Mutating a nanobody against an iron-sulfur cluster biosynthesis protein

The target was an iron-sulfur cluster biosynthesis protein, or possibly one domain of it: MLTLTDNATAIVSTLVSRQTEAPDAGLRIHSTATPDADGGARLAVLVTADPEPQDQVVEVSGTRLFLDEEAATALDDKVLDAGVDEEGAVSFAVMPQAQVA

The starting nanobody, numbered sequentially rather than by an antibody scheme, was: QVQLVESGGGLVQAGGSLRLSCAASESLSSFHAMGWFRQAPGPEREFVATIVLFNGRTYYRNSVKGRFTISRDNAKNTVYLQMNNMKPEDTAVYYCAALPREPGYEFTNEYYWGQGTQVTVSS

Structure prediction before any mutation:
């Protein structure tokens, strides 16, 4: 199951609300290349009003994520983090989940 | 090409301490996060500790919380794992891993990996 850091949640929510007022909008995450056997992937994000028909929809703290099949596999049991540098540039990263005791 | 070189592994008695080092061939600002994984005999490397390099946040496997501390020295392009109160179940090959920083709306889930350093805890 994919989780988000607090920082990622805040950034995604801000990106979605600034780009659209559509009530069901979210951040779509999709693969830009075929994942290899290790589950390695190159992923891209964009704000969209609607998921694609095949997307997995995940809702975290009122924020909607739309994952294509490859992204859903690559991000399973991962943590999405995000940051903003001093110039305002957003970056995303995928980290391992800390194990729950 | 990024290179990660681990050092500091070895044999330690239960209850003892070791500090692992991972020197990167590039500035730590090239990475979003760095961390440590370990592999005992078995199919998977398990997560141990991670530090997020732009804000210093740390994350730990529950079984090592309070015993292990990850830290960094940006001037030396090095990340450390201080391992205290070690137990036989900590015996493993420890790998340094680094996740590249990619500003923008694309990213990868592939890590750079070191070659590993053996840590053995005798009971």
């Amino acid at each position: 199951m994919l989780t988000l850091t607090d920082n990622a949640t805040a950034i995604v929510s801000t990106l979605v609300s600034r780009q659209t007022e559509a009530p069901d909008a979210g951040l779509r995450i999709h693969s830009t290349a075929t994942p290899d056997a290790d589950g390695g992937a190159r992923l891209a994000v964009l704000v969209t009003a609607d998921p694609e028909p095949q997307d997995q929809v995940v809702e975290v703290s009122g924020t909607r994520l739309f994952l294509d099949e490859e992204a859903a596999t690559a991000l399973d049991d991962k943590v999405l983090d995000a940051g903003v540098d001093e110039e305002g540039a957003v970056s995303f990263a995928v980290m391992p989940q800390a194990q729950v005791a | 090409q990024v290179q990660l070189v681990e050092s500091g592994g070895g044999l330690v008695q239960a209850g003892g301490s070791l500090r692992l080092s991972c020197a990167a061939s590039e500035s730590l600002s090239s990475f979003h996060a760095m961390g440590w994984f370990r592999q005992a005999p078995g199919p998977e490397r398990e997560f141990v500790a991670t530090i997020v390099l732009f804000n210093g946040r740390t994350y730990y496997r529950n079984s090592v919380k309070g015993r292990f501390t990850i830290s960094r020295d940006n001037a030396k392009n090095t990340v450390y794992l201080q391992m205290n109160n070690m137990k036989p179940e900590d015996t493993a090959v420890y790998y340094c891993a680094a996740l590249p920083r990619e500003p923008g709306y694309e990213f990868t889930n592939e890590y750079y990996w070191g070659q590993g350093t053996q840590v053995t805890v005798s009971s």

All structures and binding effects described here were computed, and confirming them would take experiments.

The first mutant combined E102L and F107R in the nanobody's CDR3 loop, and it came out far behind the starting sequence in the prediction. E102 had formed a salt bridge with target R42, while F107 had rested against the target's hydrophobic L43, V45, L80, F92 and V94. The mutant could not be placed reliably on the target. Losing a charge pair and bringing arginine to a greasy patch were both plausible causes.

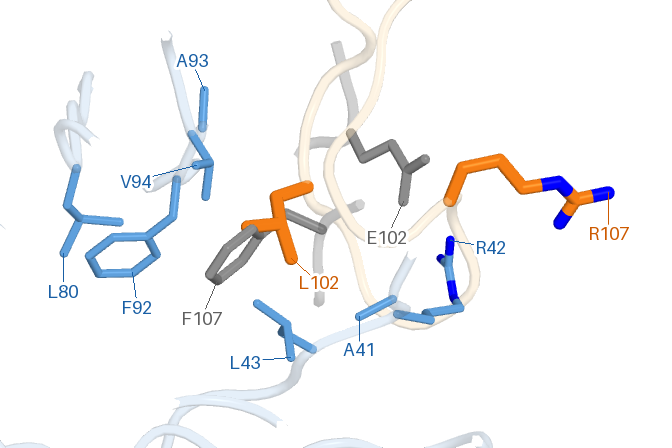
F107R and E102L, overlaid on the earlier pose near target R42, L43 and F92, with old side chains gray, new ones orange and target residues blue. Here and below, any dashes link polar atoms that lie close in one sampled model; the discussion ignores those that don't recur across predictions.

T108E with E110K, further along CDR3, was predicted to improve binding. E110 had sat near target D36, acid beside acid, whereas lysine formed salt bridges with target D36 and D38. Position 108 traded a hydrogen bond to the target's A41 backbone for a salt bridge with its R42. Better charge matching probably outweighed some lost packing at nanobody F107 and N109. This mutant became the parent sequence, the base for further mutations.

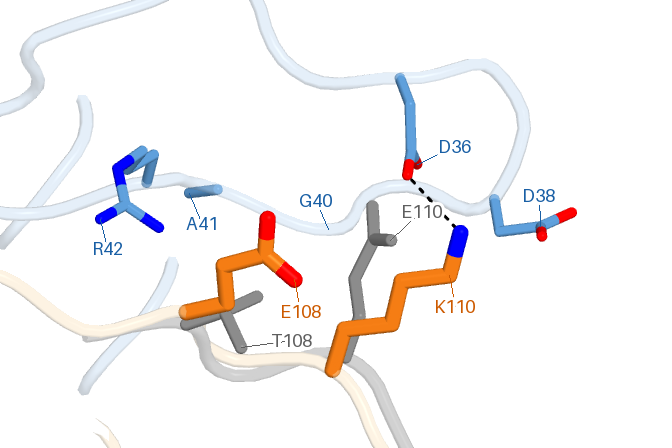
T108E and E110K beside target D36, D38, A41 and R42.

Predicted binding was much weaker with H32F in CDR1 and Y111F in CDR3. H32 had hydrogen-bonded to target D81, which phenylalanine's side chain cannot do, and Y111 had only grazed target V94, M95 and P96. No dependable model of the complex emerged, leaving each mutation's share unclear.

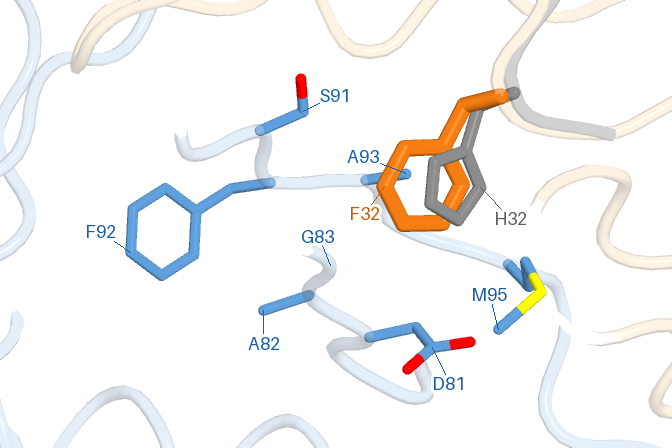
H32F among target D81, A93 and M95.

R101L in CDR3 left predicted binding about level with the parent sequence. Arginine had made a salt bridge with target D85, while leucine only brushed target S91. That charge pair appeared dispensable here, but the mutation was not kept.

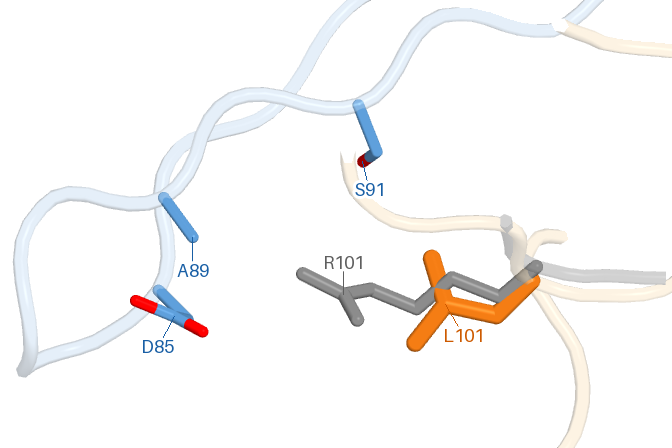
R101L near target D85, A89 and S91.

Pairing H32S with E108Y made little difference to the prediction. Serine kept contact with target A93 but lost the hydrogen bond to D81. Tyrosine gave up the salt bridge to target R42, instead hydrogen-bonding to D36 and lying against G40, A41 and R42. Nanobody V52 and F54 gained packing while G104, Y105 and E106 lost contacts, so gains and losses may have cancelled. The parent sequence stayed.

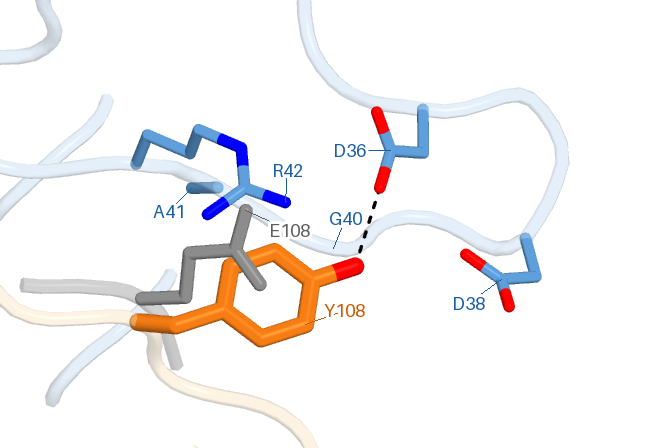
E108Y with target D36, G40, A41 and R42.

The CDR2 mutations V52K and Y59T were predicted to impair binding. Both original residues had leaned on target M95. Lysine kept that contact and added a salt bridge to target D81, but the smaller threonine lost it, and nanobody F47 lost its packing against target P96. The new charge pair apparently did not make up for the missing aromatic contacts.

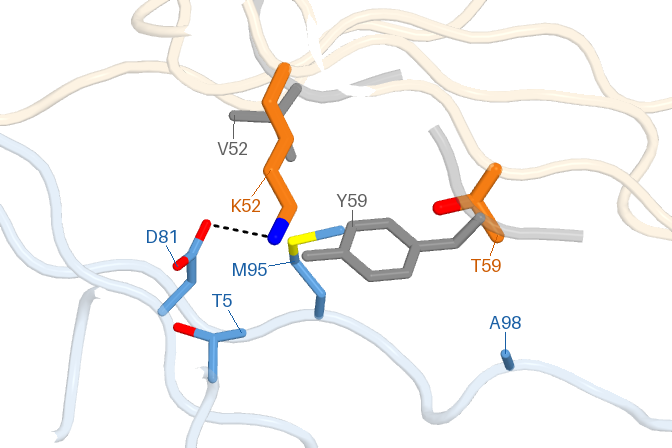
V52K and Y59T around target D81, M95 and A98.

R101N came out behind in the prediction. It replaced the salt bridge to target D85 with a hydrogen bond to target S91. Since leucine had shed the same bridge at no evident cost, these contacts did not explain the decline.

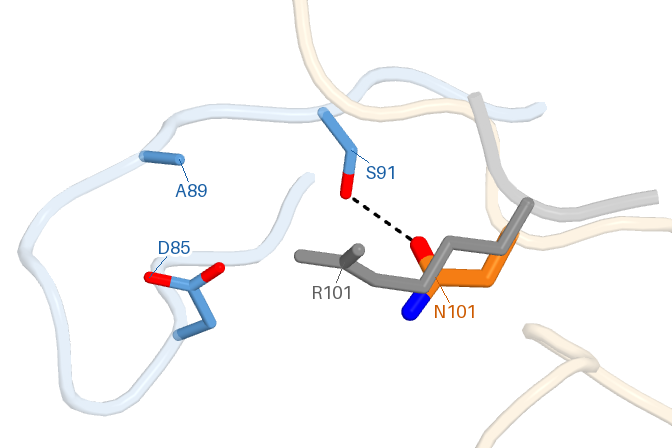
R101N alongside target D85, A89 and S91.

Together, R101K and G104Y made predicted binding far weaker, and no reliable bound structure was found. In the parent sequence, R101 had paired with target D85, and G104 had shared a backbone hydrogen bond with target V90. Glycine fits tight spaces and unusual backbone angles, so tyrosine may have disturbed the loop, though the lysine could also have contributed.

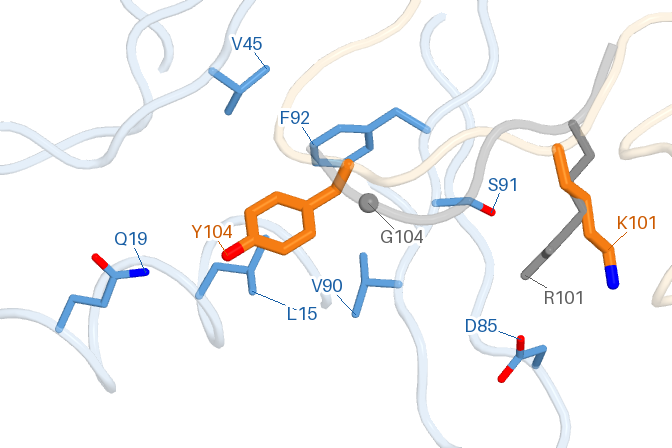
G104Y and R101K with target V45, D85, V90 and F92.

A mutant carrying N55D in CDR2 and E108T in CDR3 came out far ahead in the prediction. Restoring threonine exchanged the salt bridge with target R42 for the original hydrogen bond to the A41 backbone, and nanobody F107 regained its contacts with target V45 and L80. Position 55 only skimmed target N7 before and after, but nearby nanobody R57 gained a salt bridge to target D81. The benefit may have come through these neighbors. Both mutations entered the parent sequence.

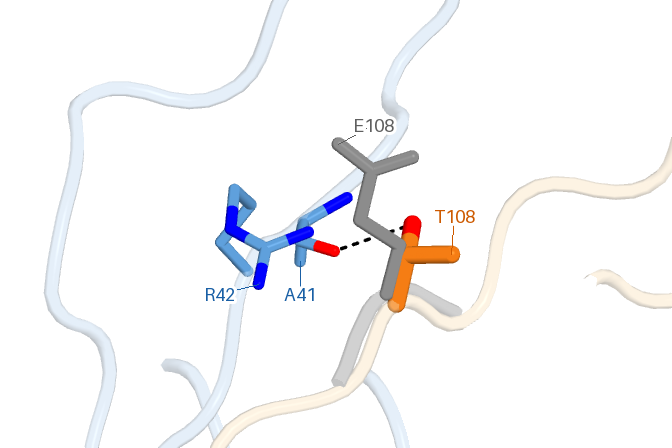
E108T next to target A41 and R42.

On its own, R101K was predicted to weaken binding relative to this new parent sequence. Lysine preserved the positive charge but not the salt bridge to target D85, and nanobody G104 lost its backbone bond to target V90. Given the neutral leucine result, a shift in the loop seemed a likelier cause than the missing bridge alone.

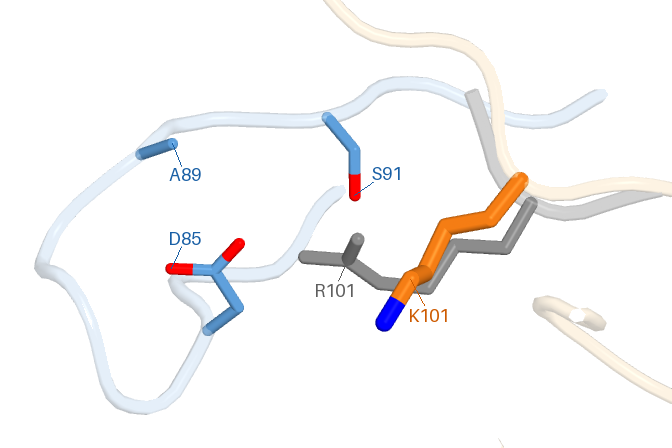
R101K near target D85, A89 and S91.

F107D was predicted to impair binding severely. Aspartate retained the backbone hydrogen bond to target L43 and formed a salt bridge with R42, but all the ring's packing against L43, V45, L80, F92 and V94 disappeared. Nanobody E102 and E106 also lost their own bridges to target R42. This single mutation gave the clearest evidence that the patch suited a large hydrophobic side chain.

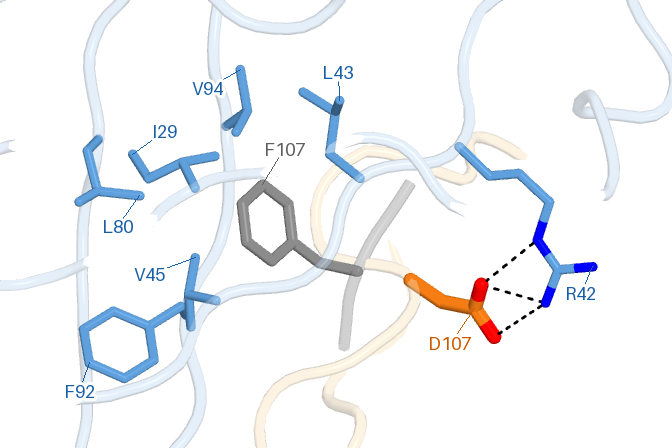
F107D amid target R42, L43, V45, L80, F92 and V94.

With Y105A and F107G, the prediction fell far behind the parent sequence. Y105 had lain against target V45 and F92, beside the patch covered by F107. Alanine and glycine hardly reached that surface, and the backbone hydrogen bonds to target V45 and L43 went too. The rings probably helped hold the loop's backbone in place as well as burying hydrophobic surface.

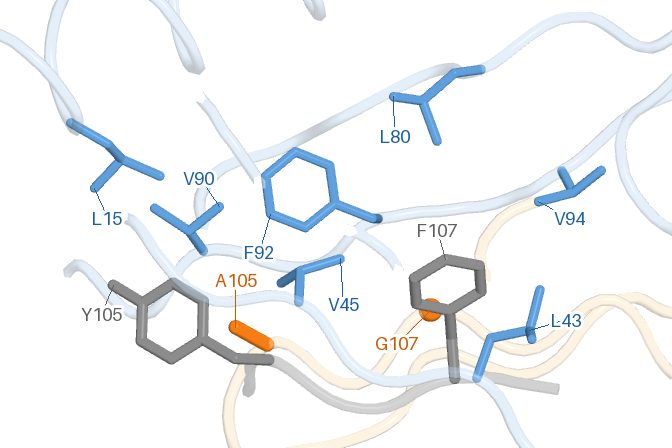
Y105A and F107G facing target L43, V45, V90 and F92.

Predicted binding was also much weaker for G104P with Y105N. Proline, which restricts the backbone and lacks an amide hydrogen, lost glycine's bond to target V90. Asparagine kept the backbone bond and packing with target V45 but lost tyrosine's contact with F92. Either change could have loosened this stretch of CDR3.

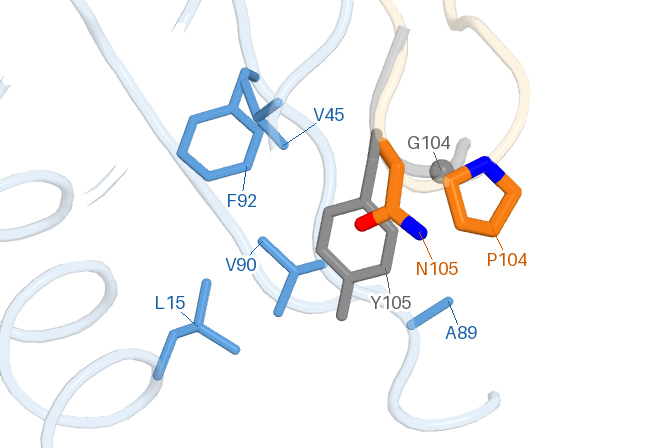
G104P and Y105N beside target V45, V90 and F92.

H32F combined with the CDR2 mutation R57Y came out far behind in the prediction. Phenylalanine touched more of the target than histidine had, adding A82, S91, F92 and M95. However, target D81 lost both its hydrogen bond from H32 and its salt bridge from R57, and the tyrosine found no lasting contact. Covering an acid while removing its polar partners probably cost more than the extra packing returned.

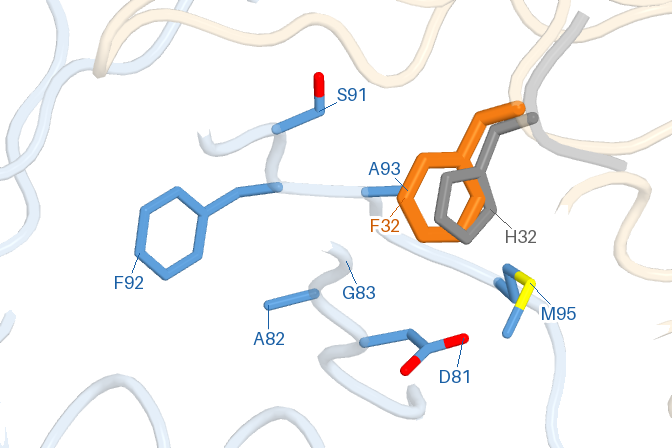
H32F against target D81, A82, S91, F92, A93 and M95.

The CDR3 pair L99F and N109H greatly weakened predicted binding. Position 99 moved its contact from target A93 to M95 and P96. N109 had gripped the target's A41 backbone through both its side chain and its main chain, whereas histidine lay against target L43 and A74. Nanobody T108 let go of A41 as well. Losing this polar anchor was a plausible cause, although the bulkier F99 could not be ruled out.

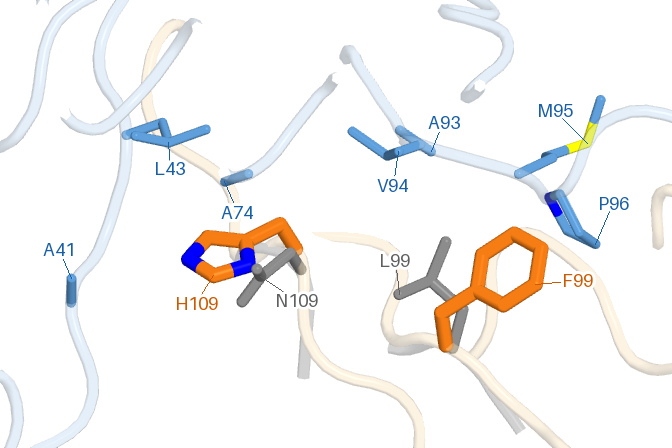
L99F and N109H with target A41, L43, A74, A93, M95 and P96.

L99I alone came out ahead in the prediction. Leucine had touched target A93, while isoleucine settled against M95. Nanobody T50 and Y59 also gained packing against target P96 and M95, respectively. Isoleucine is the same size as leucine but branches closer to the backbone, a shape that may have seated the nanobody better on this nonpolar stretch. It joined the parent sequence.

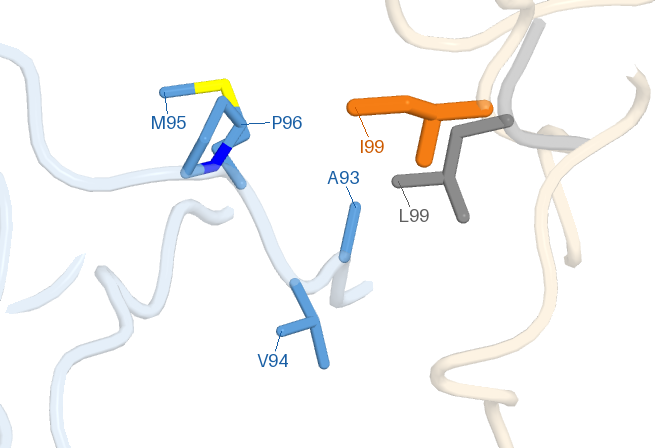
L99I along target A93, V94, M95 and P96.

F54H in CDR2 with E102R in CDR3 was predicted to impair binding sharply. Histidine kept little of phenylalanine's contact with target G83. Reversing the charge at 102 swapped a salt bridge with target R42 for one with D36, and nanobody G104 lost its backbone bond to target V90. The new pairing may have pulled the loop out of position, but its effect could not be separated from that of F54H.

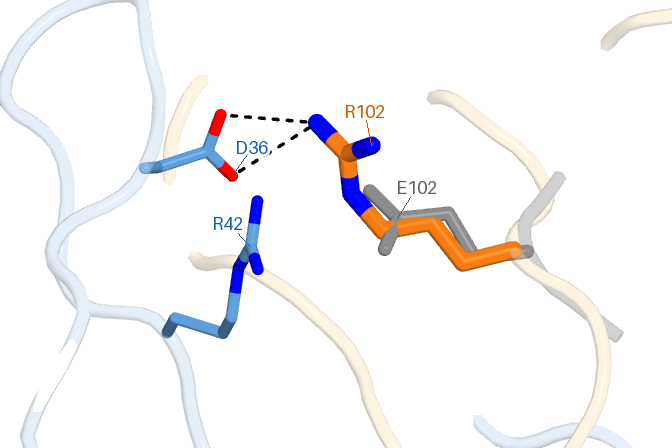
E102R with target D36 and R42.

For R101Y with F107L, predicted binding was far weaker. R101 made only faint contact with target D85 in this parent sequence, while tyrosine hydrogen-bonded to it and rested on S91. Leucine kept much of F107's footprint but did not reach target I29 or L80. Incomplete filling of that patch was a reasonable explanation, though the tyrosine may also have mattered.

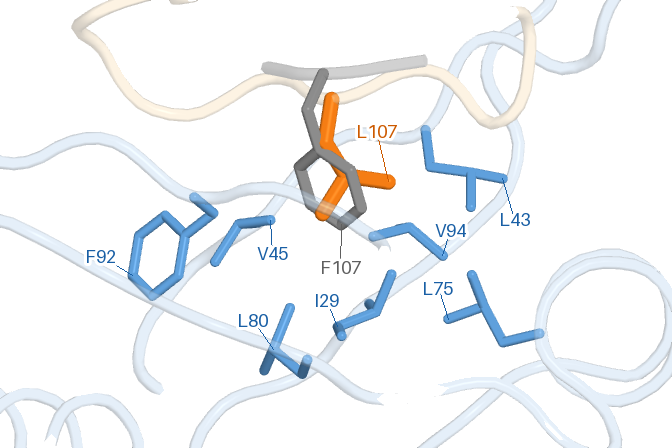
F107L among target I29, L43, V45, L80, F92 and V94.

R101P and E102Y together came out far behind in the prediction. Proline exchanged a glancing contact with target D85 for equally light ones with S91 and F92. Tyrosine made a backbone hydrogen bond to target F92 but gave up glutamate's salt bridge to R42. A stiffer loop and the lost charge pair could both have contributed.

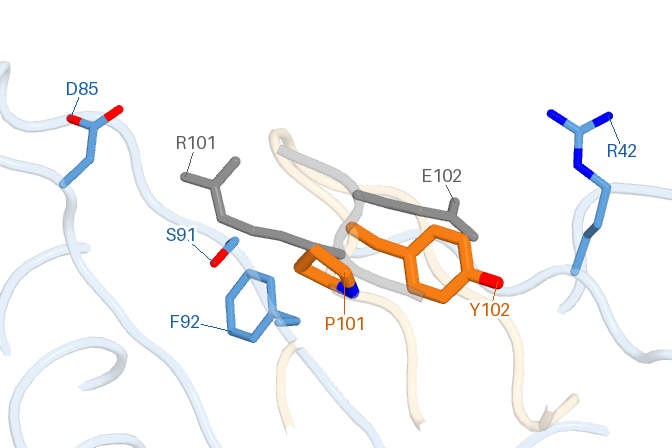
R101P and E102Y near target R42, D85, S91 and F92.

The best design overall was the L99I mutant, which differed from the start by N55D, L99I and E110K. It had a confidently modelled interface and came out far ahead of the starting nanobody in the prediction: QVQLVESGGGLVQAGGSLRLSCAASESLSSFHAMGWFRQAPGPEREFVATIVLFDGRTYYRNSVKGRFTISRDNAKNTVYLQMNNMKPEDTAVYYCAAIPREPGYEFTNKYYWGQGTQVTVSS

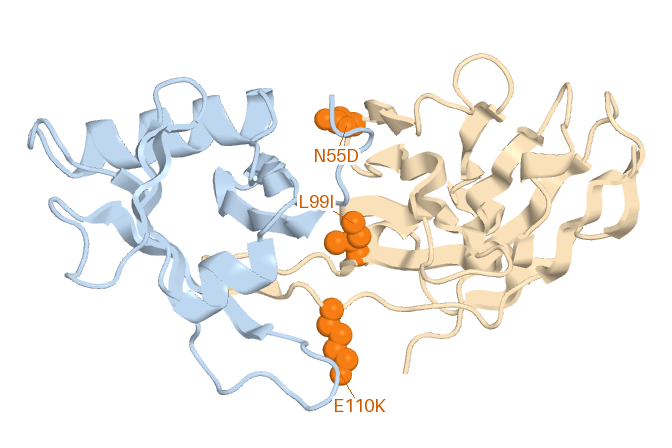
The final complex, with the target pale blue, the nanobody pale orange and the side chains changed by N55D, L99I and E110K as orange spheres.

Against this target, the predictions favored a CDR3 that combined backbone hydrogen bonds with aromatic packing. Nanobody G104, Y105, F107 and N109 paired with the backbones of target V90, V45, L43 and A41, and T108 added a hydrogen bond to A41. The strongest case was for phenylalanine at 107, covering target I29, L43, V45, L80, F92 and V94. Support for glycine at 104, tyrosine at 105 and small polar residues at 108 and 109 came only from double mutants.

Around that core, the favored designs matched the target's charges, with nanobody E102 and E106 facing R42, K110 facing D36, and R57 and the hydrogen-bonding H32 facing D81. The target's M95 and P96 were met by nanobody I99, F37, F47, T50, V52 and Y59, with isoleucine preferred over leucine at 99. The predictions argued against shrinking or charging the CDR3 aromatics, replacing G104 with something bulky or rigid, putting asparagine or lysine at 101, and stripping target D81 of its polar partners. Above all, they favored adding contacts where the aromatic core and its backbone hydrogen bonds stayed in place.